# Design review of a minibinder against a bacterial DUF433 domain-containing protein

Target sequence: MEKSYVTQTQSGYQITASRVSLDSVVHDFLNGLSPESILDQYDTLTLEQVYGAITYYLAHRAEVDDYLQRQQAKFEMLRLQSRTAYPSLYQKLETAQKVQS

Starting binder: SMELLQAALKLVDFTMSKAQRLPTMEDSEKLVQTIGKGAEETLDAYDEGKISEDEAFDKLSKLRNIVAAQ

Predicted starting complex, target first:
């Protein structure tokens, strides 16, 4: 078995031996950041880990894209649940949002 | 106070941005719930006259530190 750069967990994909999610590195990669620029954002990663994560993504694109779509949907649900759970907060924030816009 | 509301809005936005990058959905849910509850309690207490504006800013600052530590 060759070196594994990405570990699948119950909740997703992590870069092996780190707390950095594959999601974060893939997002930066797709936004056009170089591997070296991505590395500068994560003081716990090596350049090898960054390239390994990108390579994993490119080799498993359909699987990871599907996972990322599901994660985005879960996050949007979490955002809605927060608005529902804390209605007093979000009613007050509406005023500040109008000014900020 | 508009400044207090803007501080709370920035906190919530920072929380959502941070939560999206956490390694598990469980971590994201926990952070969002902690900050949402804390921010709502803080603003409600200020509006009800139970705490001063300075106390409200201090509480929001402590919540921001929790988000930053993630």
């Amino acid at each position: 078995m060759e070196k594994s750069y990405v570990t699948q967990t119950q909740s997703g994909y992590q870069i092996t031996a780190s707390r950095v999610s594959l999601d974060s590195v893939v997002h930066d990669f797709l936004n056009g950041l170089s591997p070296e620029s991505i590395l500068d954002q994560y003081d716990t990663l090596t350049l090898e880990q960054v390239y390994g994560a990108i390579t994993y993504y490119l080799a498993h694109r359909a699987e990871v894209d599907d996972y990322l779509q599901r994660q985005q949907a879960k996050f949007e649900m979490l955002r809605l649940q927060s608005r529902t759970a804390y209605p007093s907060l979000y009613q007050k924030l509406e005023t500040a949002q109008k000014v900020q816009s | 106070s508009m400044e207090l509301l803007q501080a709370a809005l920035k906190l919530v936005d920072f929380t959502m941005s941070k939560a999206q990058r956490l390694p598990t959905m469980e971590d994201s849910e926990k952070l969002v719930q902690t900050i949402g509850k804390g921010a709502e309690e803080t603003l409600d207490a200020y509006d009800e006259g139970k705490i001063s504006e300075d106390e409200a800013f201090d509480k929001l600052s402590k919540l921001r530190n929790i988000v930053a530590a993630q």

All structures and effects described here are computed predictions, and none has been confirmed by experiment.

Round 1. Met16Tyr/Asp27Glu made no appreciable difference in silico. In the binder's first helix, Met16 had only grazed the target, whereas Tyr16 lay against target Arg79 and hydrogen-bonded to Ser82 and Tyr90. In the second helix, the longer Glu27 reached a salt bridge with target Arg19. These plausible contacts brought no net gain, and the starting design stayed.

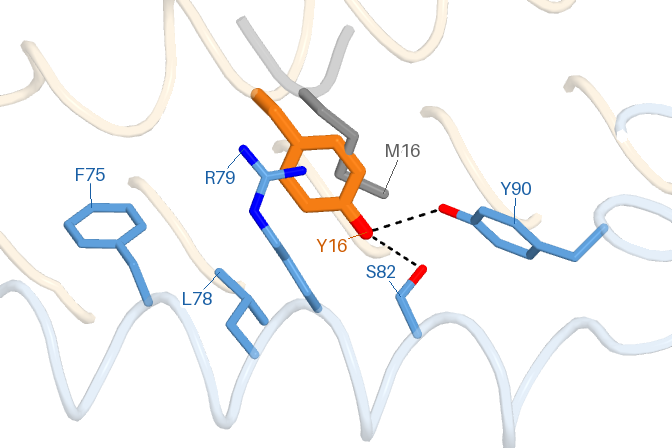
Met16Tyr beside target Arg79, Ser82 and Tyr90, with the old side chain in gray, the new one in orange and target residues in blue. Only one of the repeated predictions is pictured each time, with dashes for its possible hydrogen bonds; the description keeps to bonds found in a majority of the models.

Round 2. Ala8Val/Leu43Gln/Asp47Glu was predicted to impair binding severely. Binder Leu43 had rested against target Lys92, Asp47 had formed a salt bridge with that lysine, and Ala8 had brushed target Leu93. The variant could not be placed reliably. Disturbing the nonpolar and charged partners of Lys92 may have been costly, but no single change could be blamed.

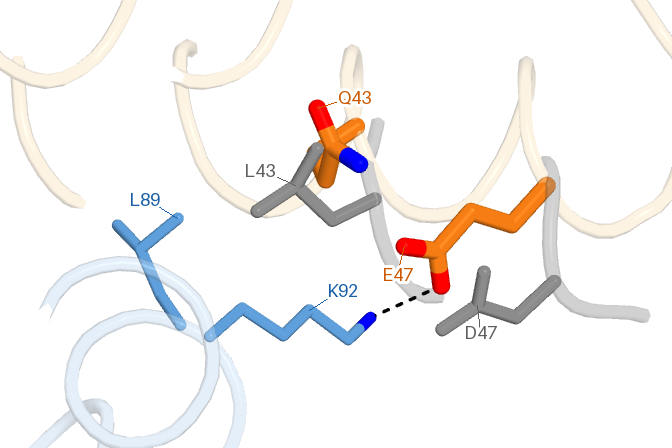
Leu43Gln/Asp47Glu near target Leu89 and Lys92.

Round 3. The calculation found Leu9Arg/Glu29Asp harmless but no improvement, so it was not kept. Binder Arg9 still touched target Leu93, probably through its aliphatic stem, though it lost leucine's contact with Gln97. The shorter Asp29 largely withdrew from target Leu78, while binder Gln33 gained a hydrogen bond to target Tyr86.

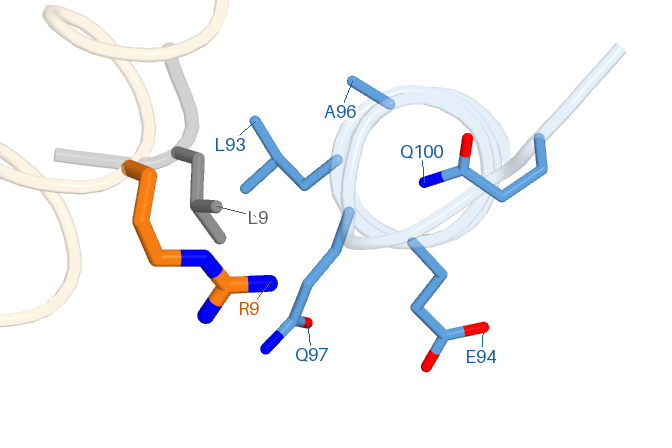
Leu9Arg with target Leu93, Ala96 and Gln97.

Round 4. Ser28Ile/Ala39Trp underperformed by a wide margin in silico. Both changes enlarged small residues on the binder's second helix, where Ser28 had skimmed target Leu78 and Ala39 had sat against Leu89. No dependable binding mode emerged, so crowding was only a possible explanation.

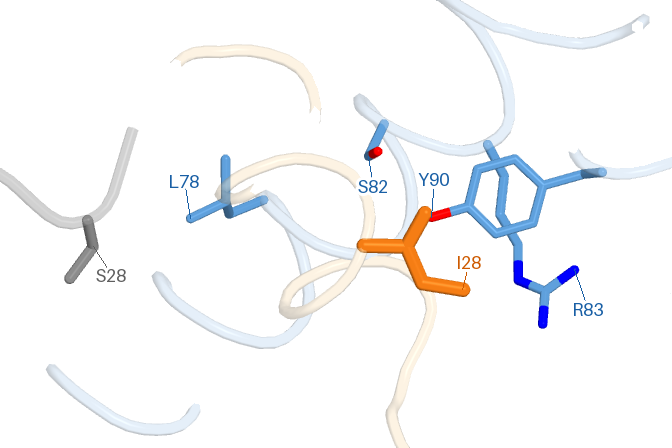
Ser28Ile, laid onto the earlier design's pose, near target Leu78, Ser82 and Tyr90.

Round 5. Met16Tyr/Gln20Phe was predicted to improve binding and became the best design so far. Binder Gln20 had touched target Phe75 and hydrogen-bonded to Gln72. Phe20 gave up that bond but spread across target Asp23, Ser24, His27 and Phe75, with a backbone hydrogen bond to Ser21. Next door, binder Arg21 engaged target Ser21, Ser24 and the Gln41 backbone. Binder Tyr16 again met target Arg79 and Tyr90. Since tyrosine had brought no gain in round 1, the broad ring of Phe20 was the likelier cause, although it was not tried alone.

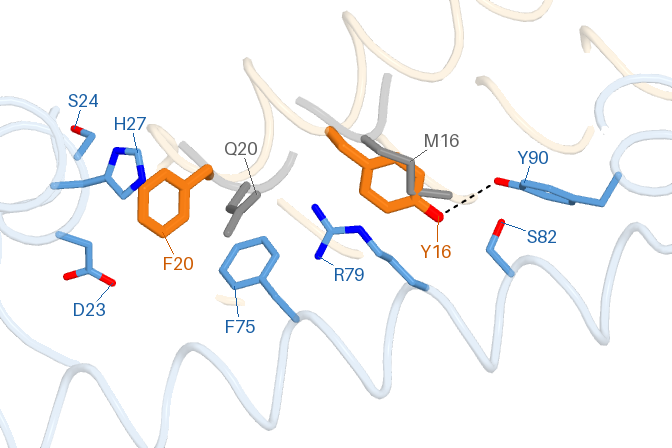
Met16Tyr/Gln20Phe among target Asp23, Ser24, His27, Phe75, Arg79 and Tyr90.

Round 6. Arg21Met/Pro23Leu/Glu40Ala was computed to be strongly unfavorable. Binder Met21 lost arginine's hydrogen bonds to target Ser21 and Gln41. In the binder's loop, Leu23 kept proline's contact with target Gln14 but not with Arg19. Ala40 had no carboxylate to replace glutamate's bonds to the backbone of target Ser88 and Leu89. Polar anchors thus disappeared at separate sites, which probably explained the size of the drop.

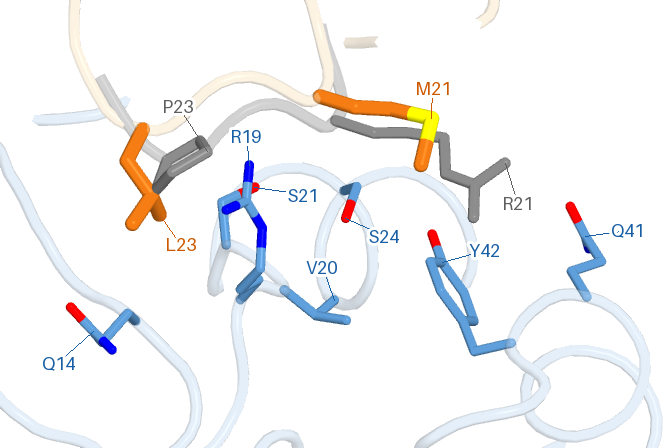
Arg21Met/Pro23Leu with target Gln14, Arg19, Ser21, Gln41 and Tyr42.

Round 7. The calculation heavily disfavored Gln6Glu/Glu40Phe, and the resulting complex was too uncertain to interpret. Binder Gln6 had hydrogen-bonded to target Gln100. Glu40 had bound the backbone of target Ser88 and Leu89 near the start of a helix, where exposed amide groups welcome a carboxylate. A phenyl ring cannot fill that role, which may have contributed.

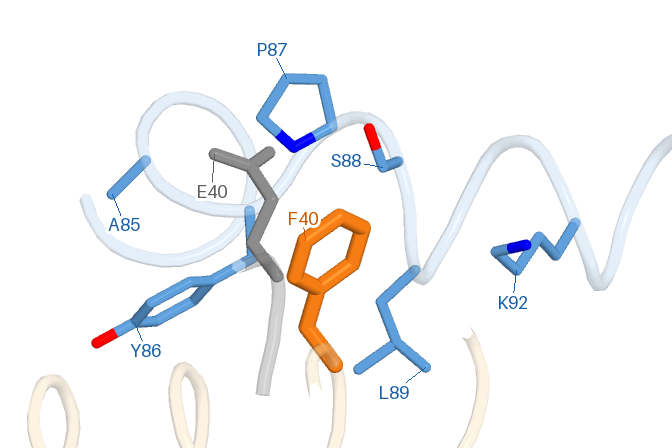
Glu40Phe beside target Tyr86, Ser88 and Leu89.

Round 8. Ala19Trp/Glu29Phe was predicted to be harmful. Binder Trp19 reached target Gln71, Gln72 and Phe75, much more than alanine had, and Phe29 took over glutamate's contact with Leu78. However, binder Phe20 lost touch with target Asp23 and Phe75, and Arg21 lost its backbone pairing with target Ser21. The added bulk seemed to win contacts at the expense of more useful ones.

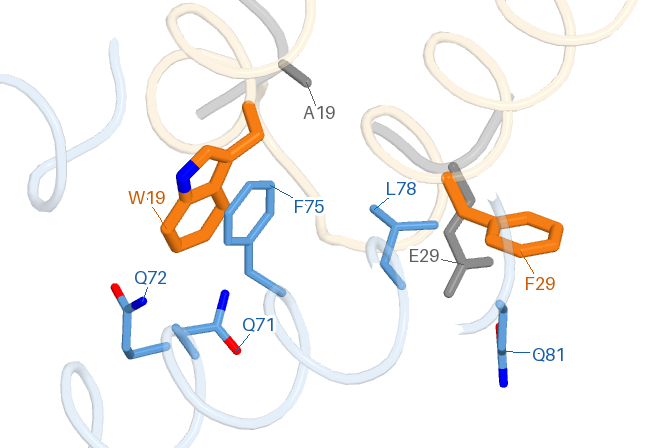
Ala19Trp/Glu29Phe near target Gln71, Gln72, Phe75 and Leu78.

Round 9. Val32Gln/Glu40Asp underperformed the best design so far in silico. The polar Gln32 made only glancing contacts where binder Val32 had leaned on target Leu78. Asp40 kept the charge but no longer bonded to the backbone of target Ser88 and Leu89, suggesting that reach mattered too. Binder Phe20 and Arg21 also lost their bonds to target Ser21, though Arg21 found new ones to target Asp28 and Tyr42.

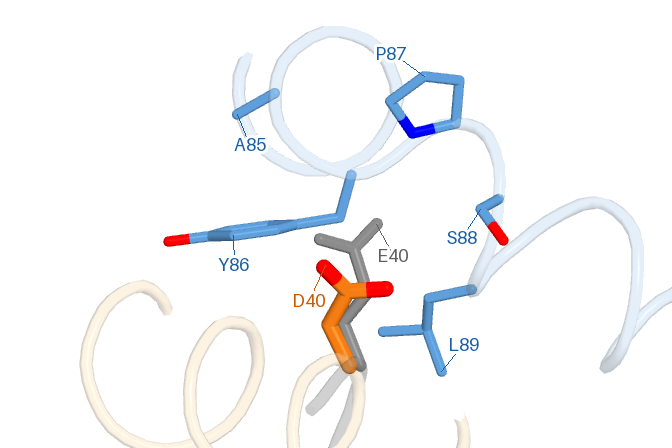
Glu40Asp with target Tyr86, Ser88 and Leu89.

Round 10. Tyr16His/Pro23Gly was computed to be unfavorable. Binder His16 stayed against target Arg79 but lacked tyrosine's hydrogen bond to Tyr90. Gly23 traded proline's contacts with target Gln14 and Arg19 for a backbone hydrogen bond to Arg19, and binder Glu29 slipped away from target Leu78. Either the shorter ring or the looser loop could have been responsible.

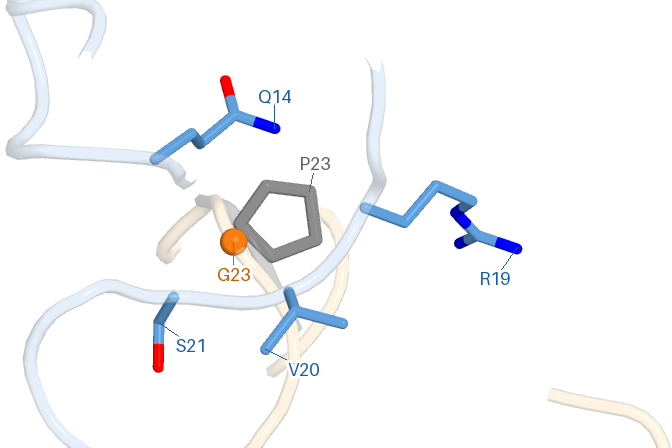
Pro23Gly near target Gln14 and Arg19.

Round 11. Leu9Ser/Glu29Phe was predicted to impair binding. Binder Leu9 had covered target Leu93, Ala96 and Gln97, a patch that the small, polar serine hardly reached. Phe29 remained on target Leu78, while binder Arg21 lost its hold on target Ser24 and Gln41. Reduced nonpolar burial was a reasonable explanation, but Glu29Phe had also featured in the setback of round 8.

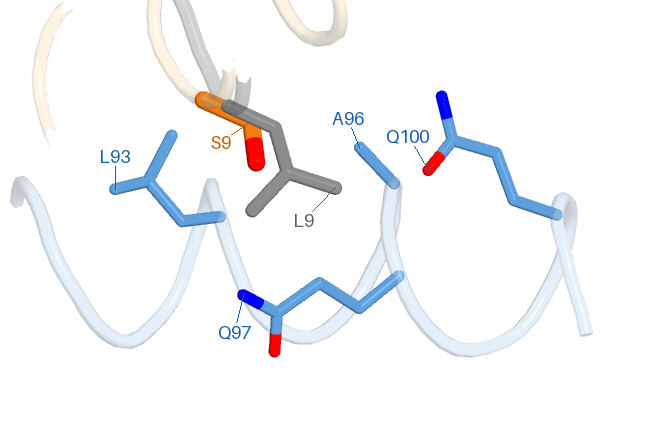
Leu9Ser facing target Leu93, Ala96 and Gln97.

Round 12. Leu5Ser/Pro23Gly/Lys37Asn came out level in silico and was not adopted. Binder Ser5 still touched target Lys92, Asn37 added a hydrogen bond to its contact with target Tyr86, and Gly23 again paired with the backbone of target Arg19. Glycine's tolerance here pointed toward Tyr16His as the problem in round 10, unless the other changes were compensating.

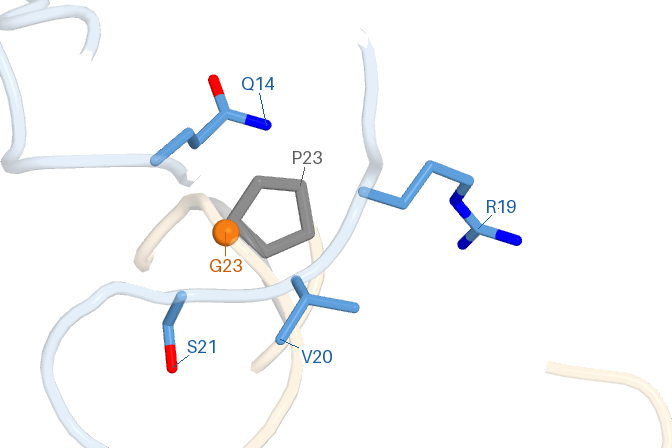
Pro23Gly alongside target Arg19, Val20 and Ser21.

Round 13. Arg21Lys/Glu40Leu was predicted to be very harmful, and no trustworthy arrangement of the complex was found. At binder position 21, lysine preserved the charge but not the guanidinium group suited to bonding with the target's Gln41 backbone. Leu40 removed the carboxylate facing target Ser88 and Leu89. As in round 6, both positions changed together, so their costs could not be separated.

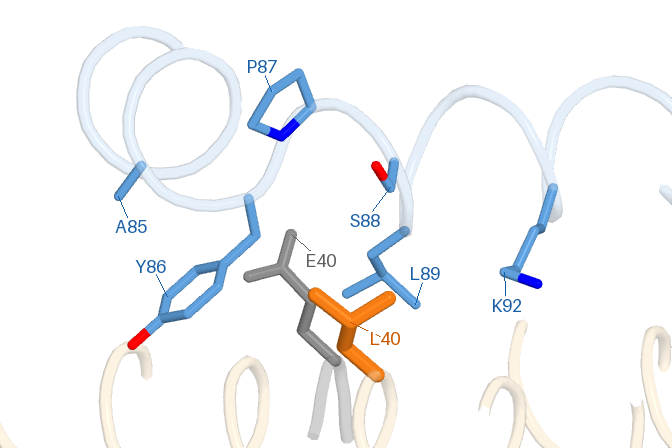
Glu40Leu near target Tyr86, Ser88 and Leu89.

Round 14. Thr24Ser/Asp27Glu outperformed the best design so far in silico and was carried forward. In the binder's loop, Ser24 made less contact with target Ser11 than threonine had. Glu27 formed a salt bridge to target Arg19, which the shorter aspartate had not sustained. The same bridge had brought no net gain in round 1, so the benefit may have depended on binder Ser24 or on the Phe20 acquired since.

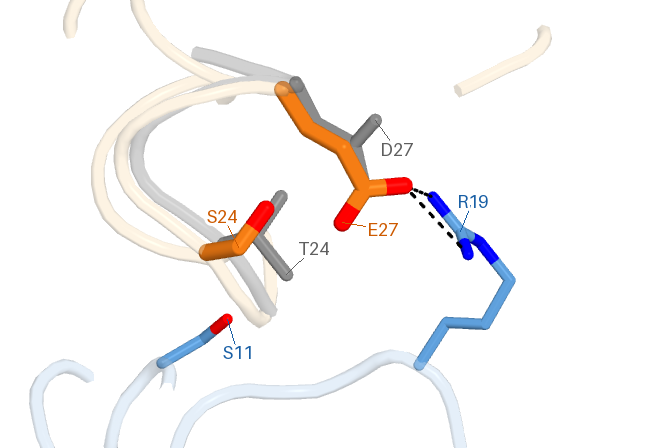
Thr24Ser/Asp27Glu with target Ser11 and Arg19.

Round 15. Val32Ala/Ala39Ser was computed to be neutral and was set aside. Binder Ala32 still touched target Leu78, and Ser39 still touched Leu89, while binder Tyr16 switched its hydrogen bond from target Tyr90 to Ser82. Small side chains appeared sufficient at both second-helix positions.

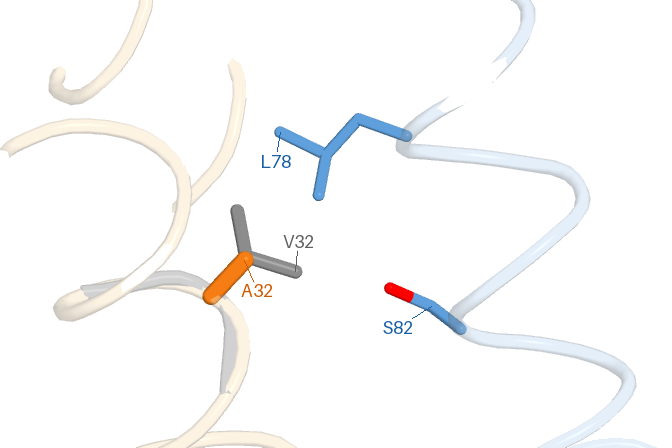
Val32Ala next to target Leu78 and Ser82.

Round 16. The calculation favored Gly36Gln/Ile66Met/Val67Ala, which became the best design so far. Binder Gly36 had scarcely met the target. Gln36 filled the space against target Tyr86, Leu89 and Tyr90, and its amide hydrogen-bonded to Ser82 and Tyr90. Binder Tyr16 moved its own bond from target Tyr90 to Ser82, and Val12 lost contact with Tyr90. Positions 66 and 67, on the third helix, had no lasting target contact before or after, making Gln36 the probable but unproven source of the gain.

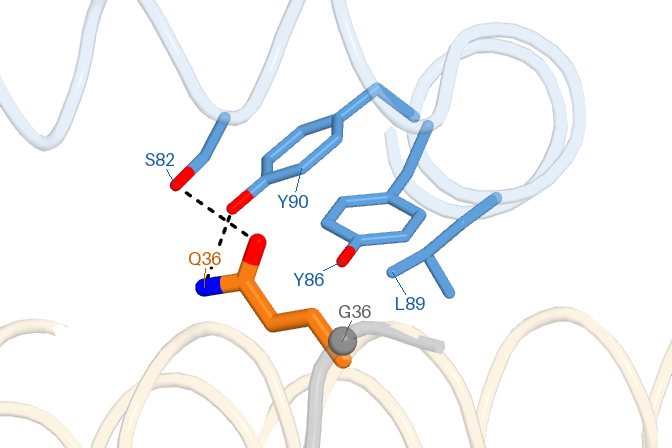
Gly36Gln among target Ser82, Tyr86, Leu89 and Tyr90.

Round 17. Phe20Ile/Lys37Val was predicted to impair binding sharply. Binder Ile20 kept only target Phe75, losing Ser21, Asp23, Ser24 and His27, and neighboring Arg21 came away from target Ser21, Gln41 and Tyr42. New salt bridges elsewhere did not compensate. Binder Val37 still touched target Tyr86, so the likelier fault was that a branched aliphatic group could not replace the flat ring at position 20.

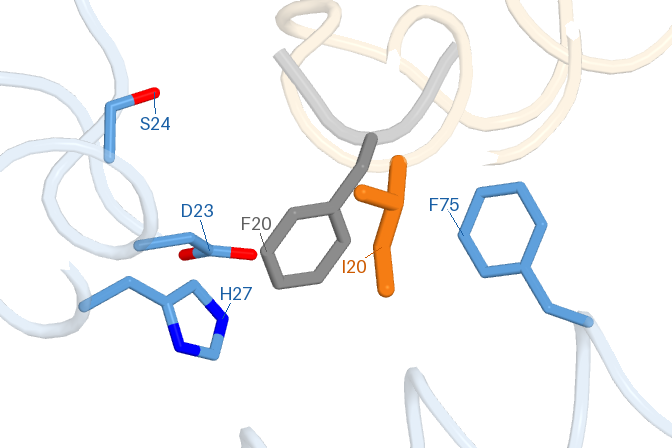
Phe20Ile with target Asp23, Ser24, His27 and Phe75.

The best design overall came from round 16 and carried Met16Tyr/Gln20Phe/Thr24Ser/Asp27Glu/Gly36Gln/Ile66Met/Val67Ala. It far outperformed the starting binder in silico, with a confidently predicted interface.

Final binder: SMELLQAALKLVDFTYSKAFRLPSMEESEKLVQTIQKGAEETLDAYDEGKISEDEAFDKLSKLRNMAAAQ

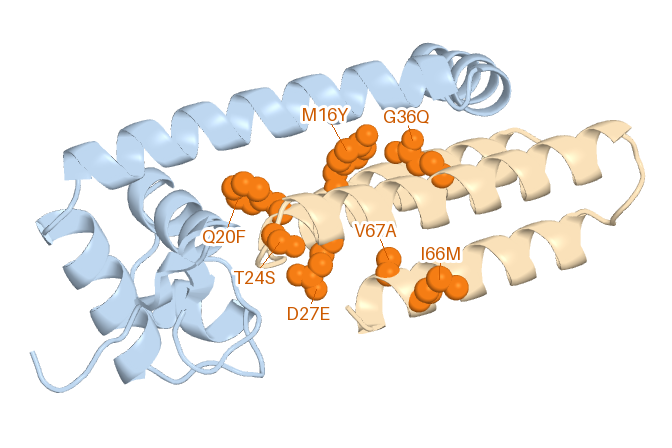
The whole final complex, with the target in pale blue, the binder in pale orange and side chains that differ from the start as orange spheres.

Against this target, the predictions favored an aromatic ring at binder position 20, spanning target Asp23, Ser24, His27 and Phe75, with arginine at 21 reaching the target's Gln41 backbone. They also favored glutamate at 40 for the backbone of target Ser88 and Leu89: every variant that replaced it fared worse, though always alongside other changes. Binder Gln36 and Tyr16 suited the mixed polar and aromatic surface around target Ser82 and Tyr90, and Glu27 complemented target Arg19.

The calculations further supported keeping a long side chain at binder position 9 over target Leu93, small residues at 32 and 39, and Leu43 and Asp47 beside target Lys92. They disfavored combinations that added bulk at binder positions 19, 28, 29 or 39, or that altered the anchors at 20, 21 and 40, even when charge was conserved. Extra contacts were not enough for a predicted gain, and the favored designs all left those anchors engaged.